Side-chain substitutions in a minibinder against adenylate kinase

The target is adenylate kinase from a Gracilibacteria bacterium.

Target sequence: MLSIVYGPPLSGKSTFASKMNNINHISVGKICRHESSQQSFRGLYLKHAILYNWFIPSQILLPLVLNNNILSQNQENVLDGIPKYSHEINPLKKLCKNNKVNLKTLHYLNPPLDILLNRLKTRRTCNLCYKSSTNTNLCSCGGLMITREEDSMTYFLDRYSRFQNHSAIILEKLSSFMEIKTYVD

The starting binder has 68 residues in three helices: ETKIEQIAKEMAKAFKNDDMSLKEIKKIIKSSKKEAREAKKEYGGEKAVKEVDKFYDELEKEIEKNLQ

This is the structural model for those sequences.
């Protein structure tokens, strides 16, 4: 089974997944950030795409996040980070079918914008382990808690605008074959 | 030097290290361009699509220049 956590940037998708029991959390953001450290074409493309908010095509994304090494046959898989665009839905469905995983539930997180903006102001990220928190000094792993480029207001507003532009179409298309659960807080 | 030129040099070095063919590189760039066009059509119109085309065409050109 595969469920999706969907929402705007800083809506708390990773936190939501971490509170679910007995699930396999597939975080596109973590996988892409890990891959971006590689000295390969894909790694360098992802490095610059993350830094400059480029489009990341499904040809790069889907092999990284939906394969036999990532998908569990024994646990519910919870996907966080795809889809961002309506054109990704059909390739996602095909990949789930080929891996014999059924799409089940869309968890739609849609907190008010003022909540998201407050999170943006207070978020810090460890430069070694990539955990996020409000801690301003040292991560428990020894890394520095920094403000990332992708945590800038400009980067956030661009990502939020893309979410706003696509969310209605994505929700409509996914609701035809997935259960929708909505969370506004 | 433009930002795209700097990035293309770095990516061309990575292609050489990955033992990728130019055909494979062009296929990835072409499919990336196609998907980016589709994403921009949904909300950006023809101007946004032209910006995507300019970006990917310039990126491909600069990568090819550095693979010689």
């Amino acid at each position: 089974m595969l469920s999706i956590v969907y929402g705007p940037p800083l809506s708390g998708k990773s936190t939501f997944a971490s509170k679910m029991n007995n699930i396999n959390h597939i975080s596109v953001g973590k996988i892409c950030r890990h891959e971006s450290s590689q000295q390969s074409f894909r790694g360098l493309y992802l490095k610059h795409a993350i830094l400059y908010n480029w489009f990341i095509p499904s040809q790069i994304l889907l092999p990284l996040v939906l394969n036999n090494n990532i998908l569990s046959q024994n646990q519910e898989n919870v996907l966080d980070g795809i889809p961002k665009y309506s054109h990704e839905i059909n390739p996602l469905k095909k990949l789930c079918k080929n891996n014999k995983v059924n799409l089940k539930t869309l968890h739609y997180l849609n907190p008010p914008l003022d909540i998201l903006l407050n999170r943006l102001k207070t978020r810090r990220t460890c430069n070694l382990c990539y955990k996020s928190s409000t801690n301003t000094n040292l991560c428990s792993c020894g890394g520095l808690m920094i403000t990332r480029e992708e945590d800038s207001m400009t980067y956030f507003l661009d990502r939020y605008s893309r979410f706003q532009n696509h969310s209605a179409i994505i929700l409509e298309k996914l609701s035809s074959f997935m259960e929708i659960k909505t969370y506004v807080d | 030097e433009t930002k795209i030129e700097q990035i293309a040099k770095e990516m061309a070095k990575a292609f050489k290290n990955d033992d990728m063919s130019l055909k494979e590189i062009k296929k990835i760039i072409k499919s990336s361009k196609k998907e980016a066009r589709e994403a921009k059509k949904e909300y950006g119109g023809e101007k946004a699509v032209k910006e995507v085309d300019k970006f990917y065409d310039e990126l491909e050109k600069e990568i090819e220049k550095n693979l010689q």

The site covers the target's helices and loops from about Gln39 to Ile60, along with residues near His87 and His166. All structures and effects on binding described here come from a predictive model, and none is measured at the bench. Each design applies substitutions to the current lead, the best binder so far.

The first design changes serine 31 to glutamate, alanine 39 to glutamine and glutamate 42 to lysine. On the target, the serine hydrogen bonds to Gln59, the alanine touches Phe55 and Tyr85, and the glutamate bonds to Ser86 and His166. Predicted affinity is about the same, and the starting binder stays. Binder Lys42 has no stable partner, but binder Gln39 bonds to target His166, which may compensate.

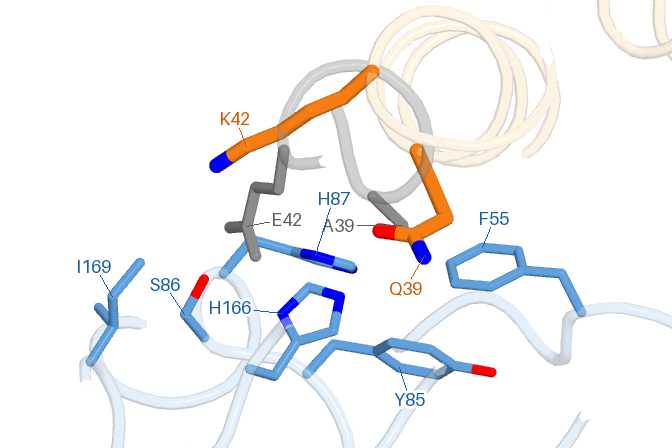
Alanine 39 to glutamine and glutamate 42 to lysine near target Phe55, Ser86 and His166, with old side chains gray, new ones orange and target residues blue. Dashes in these pictures mark polar contacts in a single prediction; the text goes by what most predictions agree on, which may be fewer bonds.

The second design changes alanine 14 to leucine, aspartate 18 to lysine and tyrosine 43 to leucine. The first two lie along target Ser40, Phe41 and Leu44, and the tyrosine meets Arg162, Asn165 and His166. The design ranks worse. It cannot be placed reliably on the target, so contacts offer no explanation.

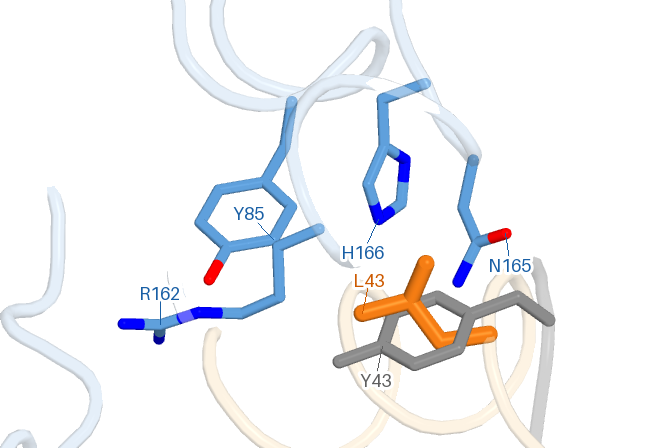
Tyrosine 43 to leucine, overlaid on the earlier pose, near target Arg162, Asn165 and His166.

Next come alanine 14 to aspartate, alanine 39 to histidine and glutamate 42 to arginine, replacing residues that touch target Leu44, Phe55 and His166, respectively. This design is predicted to bind worse. Its position on the target is uncertain, and no single substitution can be blamed.

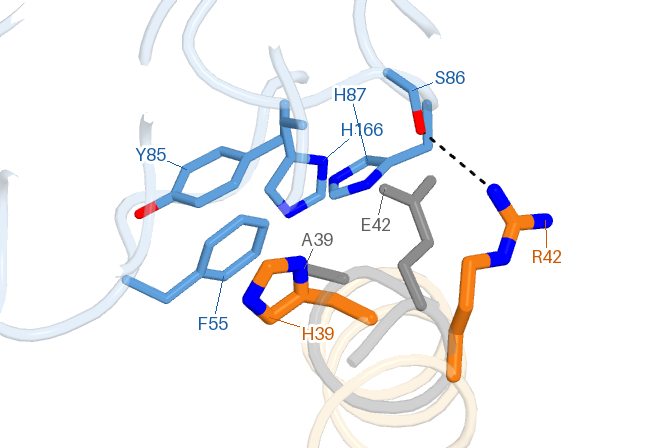
Alanine 39 to histidine and glutamate 42 to arginine near target Phe55, Tyr85 and His166.

Lysine 3 to proline replaces a residue at the start of the first helix that rests on target Tyr52. The design ranks better and becomes the current lead. The proline touches both Tyr52 and Trp54, and binder Gln6 gains a hydrogen bond to Tyr52. Proline fits a helix's first turn and stacks well on aromatic rings, although distant contacts also shift, so the benefit may be indirect.

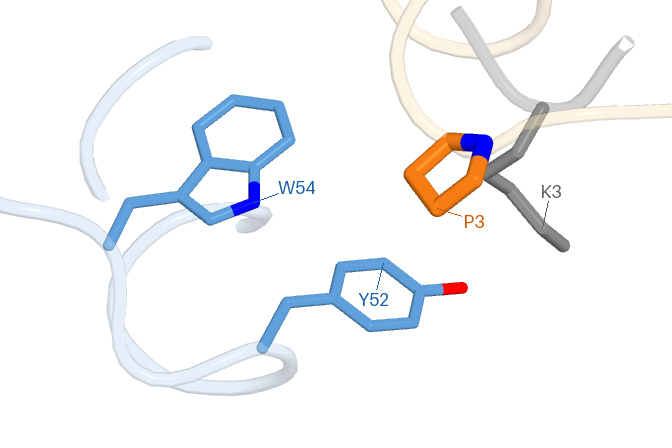
Lysine 3 to proline beside target Tyr52 and Trp54.

The fifth design combines isoleucine 7 to leucine, methionine 20 to phenylalanine and alanine 39 to isoleucine. Position 7 lies against target Tyr45, His48 and Trp54, position 39 against Phe55 and Tyr85, and position 20 has no regular partner. Predicted affinity is higher, and all three are carried forward. The leucine adds target Leu44 and the new isoleucine adds His87, while the phenylalanine remains unengaged. Fuller hydrophobic packing is a plausible cause, but the contributions cannot be separated.

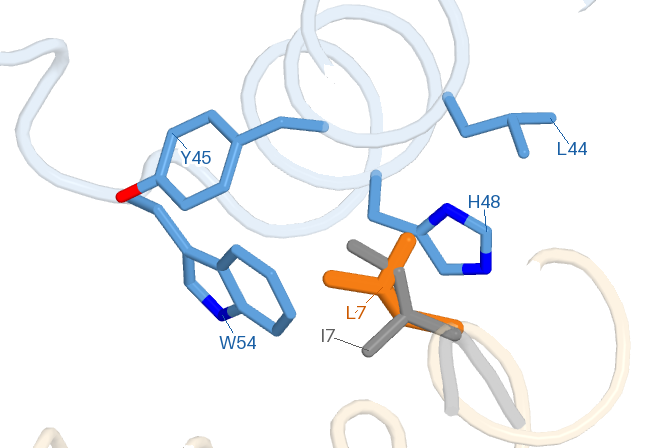
Isoleucine 7 to leucine among target Leu44, Tyr45, His48 and Trp54.

Tyrosine 43 to aspartate replaces a second-helix ring that lies on target Asn165 and His166 and hydrogen bonds to the Asn165 backbone. The substitution is predicted to be very harmful. Aspartate only grazes these residues, probably because it is too short to supply either the packing or the bond.

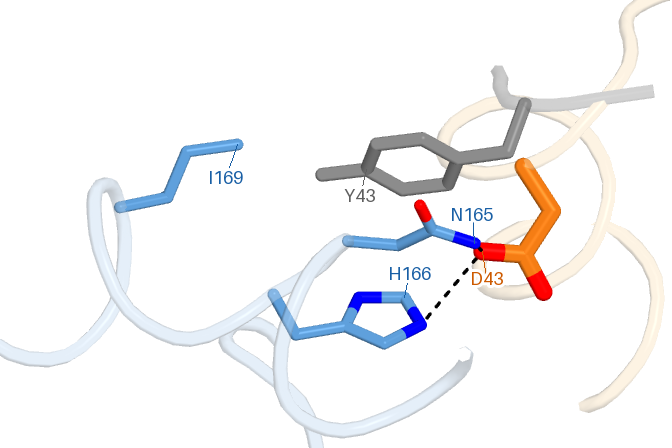
Tyrosine 43 to aspartate near target Asn165, His166 and Ile169.

The seventh design changes proline 3 to phenylalanine, leucine 7 to glutamine and glutamate 35 to isoleucine. The first two contact target Trp54 and its neighbors, while the glutamate lies over Phe55 and Pro57 and hydrogen bonds to Ser58 and His87. It ranks far worse, with no dependable placement. Isoleucine cannot make those bonds and glutamine brings polarity to a hydrophobic patch, so either could contribute.

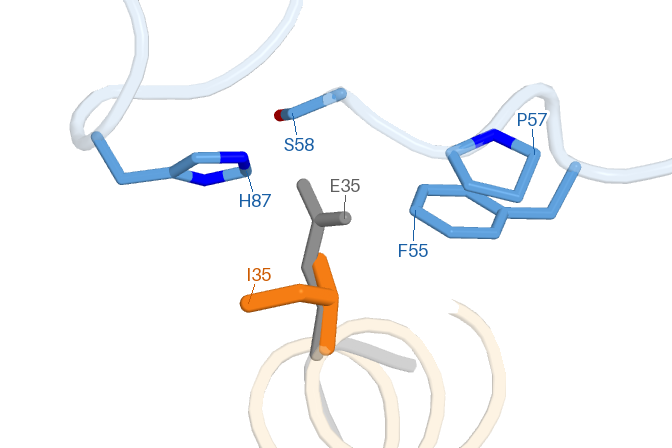
Glutamate 35 to isoleucine, overlaid on the earlier pose, near target Phe55, Pro57, Ser58 and His87.

Isoleucine 63 to threonine alters a third-helix residue that only brushes target Phe41. Predicted affinity is far lower. Threonine makes no lasting contact, but so small a loss hardly explains the result. A smaller, more polar side chain may disturb packing among the binder's own helices.

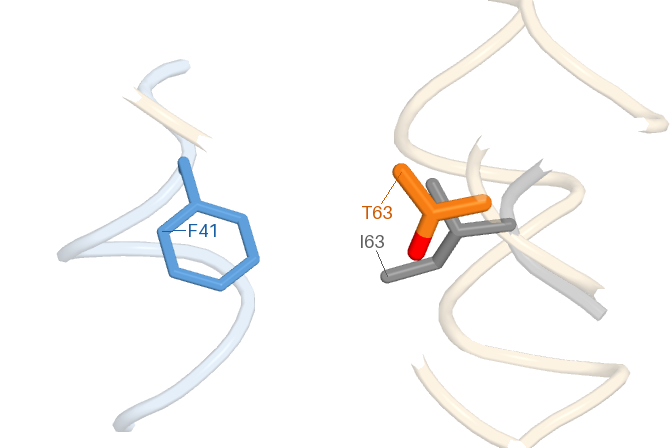
Isoleucine 63 to threonine near target Phe41.

The ninth design changes glutamate 10 to aspartate, phenylalanine 15 to glutamate and alanine 36 to lysine. The original glutamate forms a salt bridge with target Lys47, the phenylalanine touches Ser40 and Phe41, and the alanine meets Phe55. It is predicted to bind much worse. The salt bridge survives, position 15 loses its contacts, and the lysine still touches target Phe55. A long charged residue may fit poorly against that ring, though the cause is unresolved.

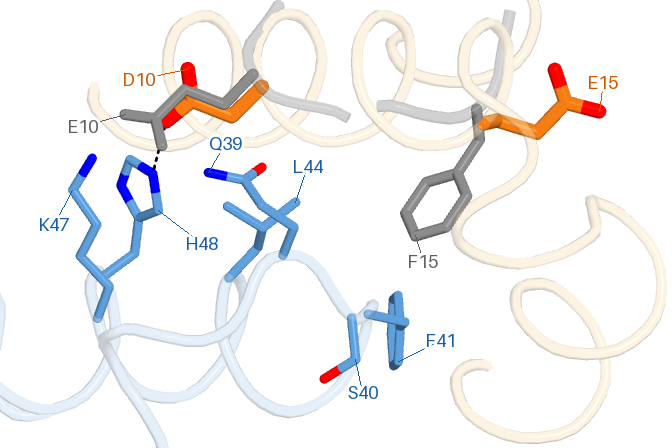
Glutamate 10 to aspartate and phenylalanine 15 to glutamate near target Ser40, Phe41 and Lys47.

Proline 3 to leucine, glutamate 35 to threonine and alanine 36 to tyrosine follow together. The proline touches target Tyr52 and Trp54, the glutamate bonds to Ser58 and His87, and the alanine sits on Phe55. The design ranks far worse. Threonine makes none of those hydrogen bonds, and binder positions 3 and 4 leave target Trp54. Both losses may matter, as may the tyrosine's bulk against target Phe55.

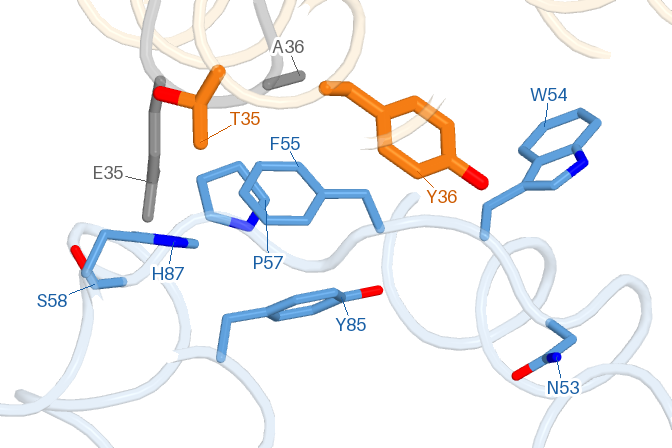
Glutamate 35 to threonine and alanine 36 to tyrosine near target Phe55, Ser58 and His87.

Glutamate 10 to arginine reverses the charge of a residue that touches target Leu44 and pairs with Lys47. This is expected to hurt binding greatly. Arginine keeps the Leu44 contact but loses the salt bridge, suggesting that a negative charge facing the target's lysine is what counts here.

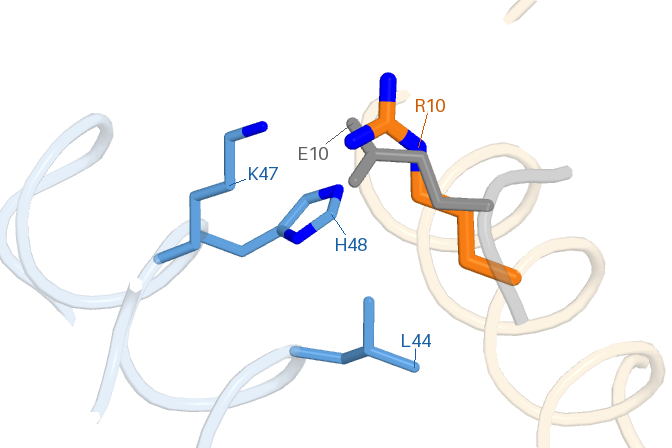
Glutamate 10 to arginine near target Leu44, Lys47 and His48.

Proline 3 to lysine restores the starting residue where the proline touches target Tyr52 and Trp54. The substitution is predicted to be harmless but brings no gain, so the current lead keeps proline. Lysine now reaches both rings, which suggests that proline's earlier advantage depends on the rest of the interface.

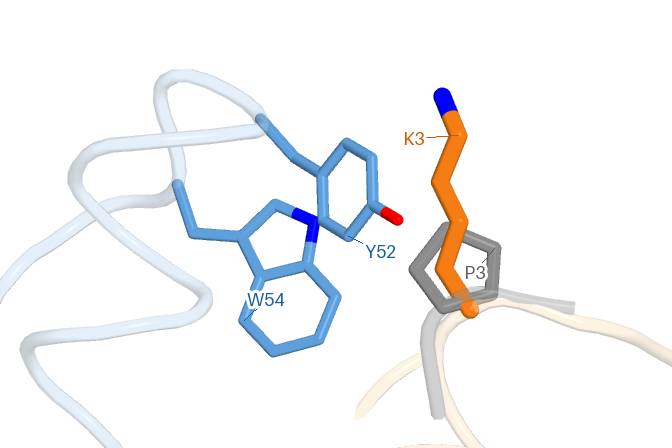
Proline 3 to lysine beside target Tyr52 and Trp54.

The thirteenth design changes methionine 11 to leucine, phenylalanine 15 to glutamate and glutamate 38 to leucine. The methionine contacts target Phe41 and Leu44, the phenylalanine contacts Ser40 and Phe41, and position 38 has no consistent partner. It is predicted to bind better and becomes the current lead. Binder Leu11 keeps both contacts, while Glu15 and Leu38 hold none. Elsewhere, binder Phe20 and Ile63 settle on target Phe41, and binder Leu59 on Tyr45. This repacking may explain the gain, which no single substitution can claim. Glutamate 15 also appears in the ninth design, so it is unlikely to explain that decline alone.

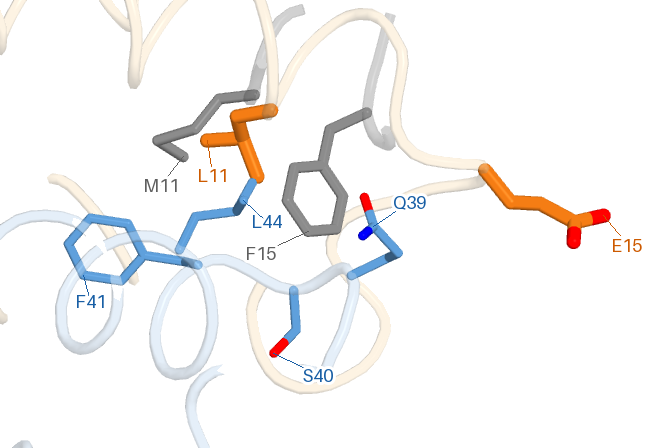
Methionine 11 to leucine and phenylalanine 15 to glutamate near target Ser40, Phe41 and Leu44.

Next are aspartate 19 to isoleucine, serine 31 to asparagine and serine 32 to alanine. The aspartate hydrogen bonds to target Ser40 and lies near the like charge of target Glu35. The first serine bonds to target Gln59 and the second touches Pro57. Predicted affinity is lower. Contact with Gln59 and Pro57 persists, but both hydrogen bonds disappear, which may outweigh any relief of repulsion at position 19.

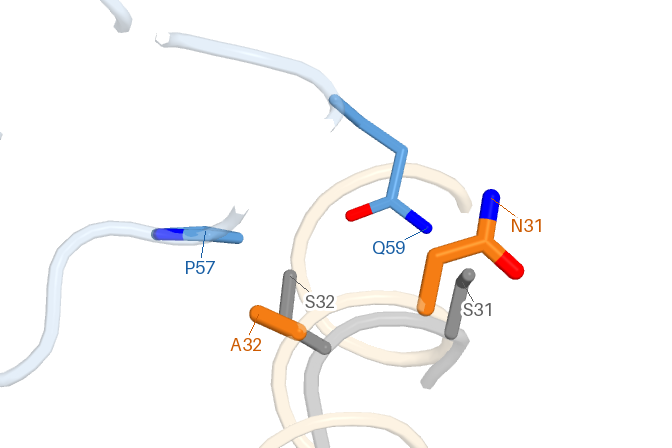
Serine 31 to asparagine and serine 32 to alanine near target Pro57 and Gln59.

The fifteenth design changes lysine 16 to phenylalanine, phenylalanine 20 to tyrosine and leucine 59 to alanine. The lysine grazes target Gln39, the original phenylalanine lies on Phe41 and Arg42, and the leucine meets Tyr45. It ranks far worse. The new ring at position 16 reaches target Gln39, Ser40, Phe41 and Leu44, but position 20 loses Arg42 and the third helix loses Tyr45 and Phe41. The added loop contacts apparently cannot replace that packing.

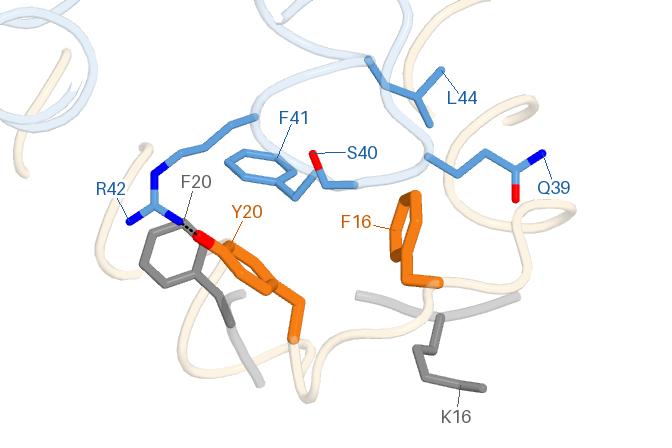
Lysine 16 to phenylalanine and phenylalanine 20 to tyrosine near target Gln39, Phe41 and Arg42.

Isoleucine 4 to aspartate, glutamine 6 to serine and serine 31 to arginine replace a contact with target Trp54 and hydrogen bonds to Tyr52 and Gln59, respectively. The combination is predicted to be very harmful. Aspartate only skims Trp54, the new serine bonds to target His48 instead, and arginine touches Gln59 without bonding. Trading hydrophobic cover of the tryptophan for a charge is one likely cost.

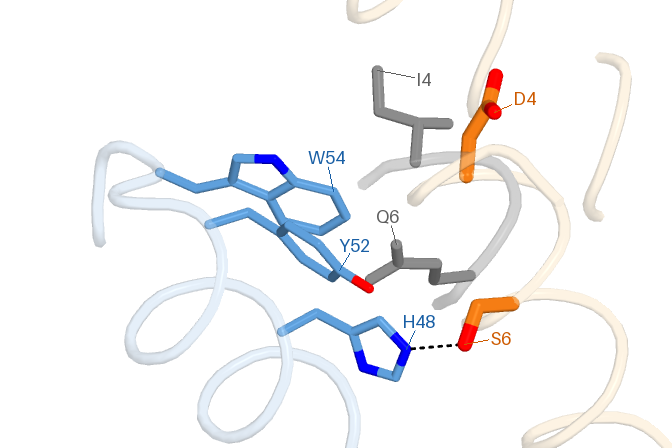
Isoleucine 4 to aspartate and glutamine 6 to serine near target His48, Tyr52 and Trp54.

Leucine 7 to serine changes the residue seated among target Leu44, Tyr45, His48 and Trp54. Predicted affinity is much lower. Serine hydrogen bonds to His48 but no longer reaches Leu44 or Tyr45, and binder Pro3 and Ile4 lose target Trp54. The patch seems to need nonpolar bulk more than a polar bond.

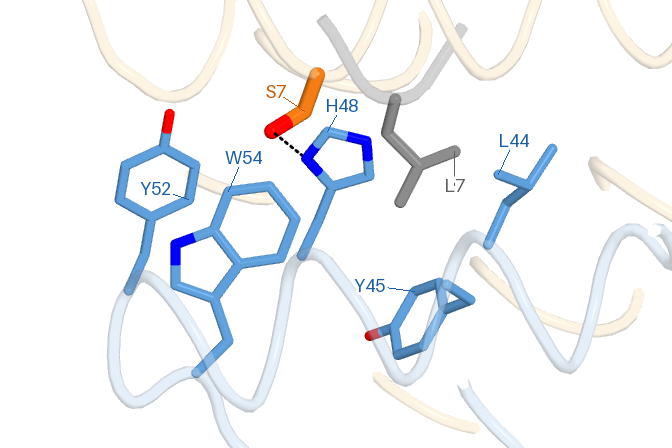
Leucine 7 to serine among target Leu44, Tyr45, His48 and Trp54.

The eighteenth design changes proline 3 to alanine, glutamine 6 to asparagine and phenylalanine 55 to tyrosine. The proline touches target Tyr52 and Trp54, the glutamine bonds to Tyr52, and the phenylalanine rests on Trp54. It is predicted to bind far worse. Asparagine and tyrosine keep their partners, but binder positions 3 and 4 lose target Trp54, position 7 loses Leu44, and position 10 loses its salt bridge. The spread of losses suggests that the first helix shifts.

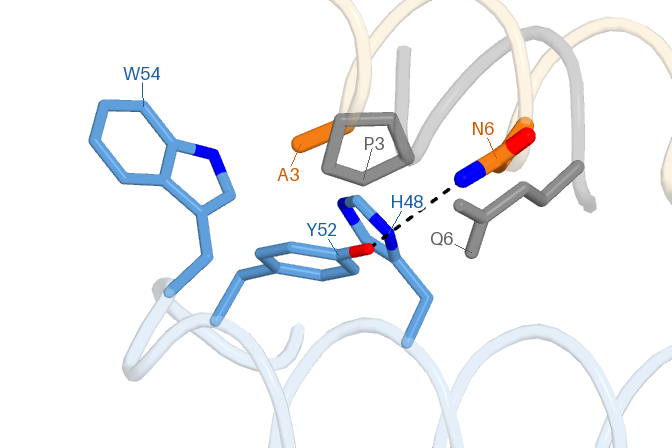
Proline 3 to alanine and glutamine 6 to asparagine near target His48, Tyr52 and Trp54.

The best design overall is the thirteenth, which ranks far better than the start and has a confidently predicted interface. It carries the new residues Pro3, Leu7, Leu11, Glu15, Phe20, Leu38 and Ile39.

Final sequence: ETPIEQLAKELAKAEKNDDFSLKEIKKIIKSSKKEARLIKKEYGGEKAVKEVDKFYDELEKEIEKNLQ

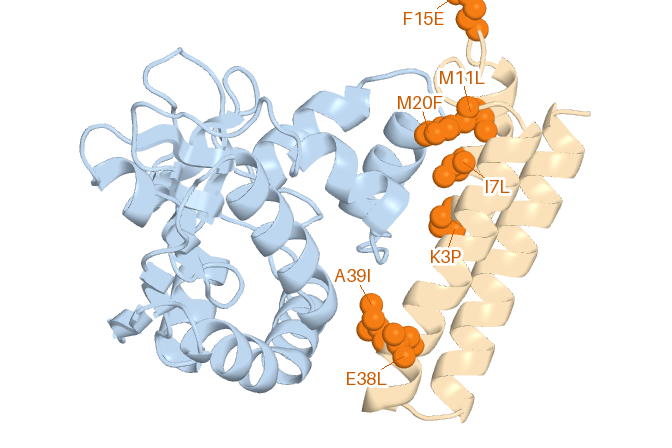
The final complex, with the target pale blue, the binder pale orange and side chains that differ from the start as orange spheres.

The predictions favor a binder that covers the target's aromatic residues with hydrophobic side chains. Binder Leu7, supported by Ile4, Phe55 and Leu59, covers the patch around target Tyr45 and Trp54. Binder Leu11, Phe20, Ile25, Ile28 and Ile63 surround target Phe41, while binder Ala36 and Ile39 meet target Phe55. Position 3 can take proline or lysine in the improved interface, and position 15 need not be aromatic.

The predictions also favor an acid at binder position 10 facing target Lys47, and a tyrosine at 43 reaching target Asn165 and His166. Evidence from combined substitutions, which is less certain, supports glutamate at 35 for target Ser58 and His87, and a small residue at 36. The clearest things to avoid are small polar residues at 7 and 63, a positive charge at 10 and a short acid at 43.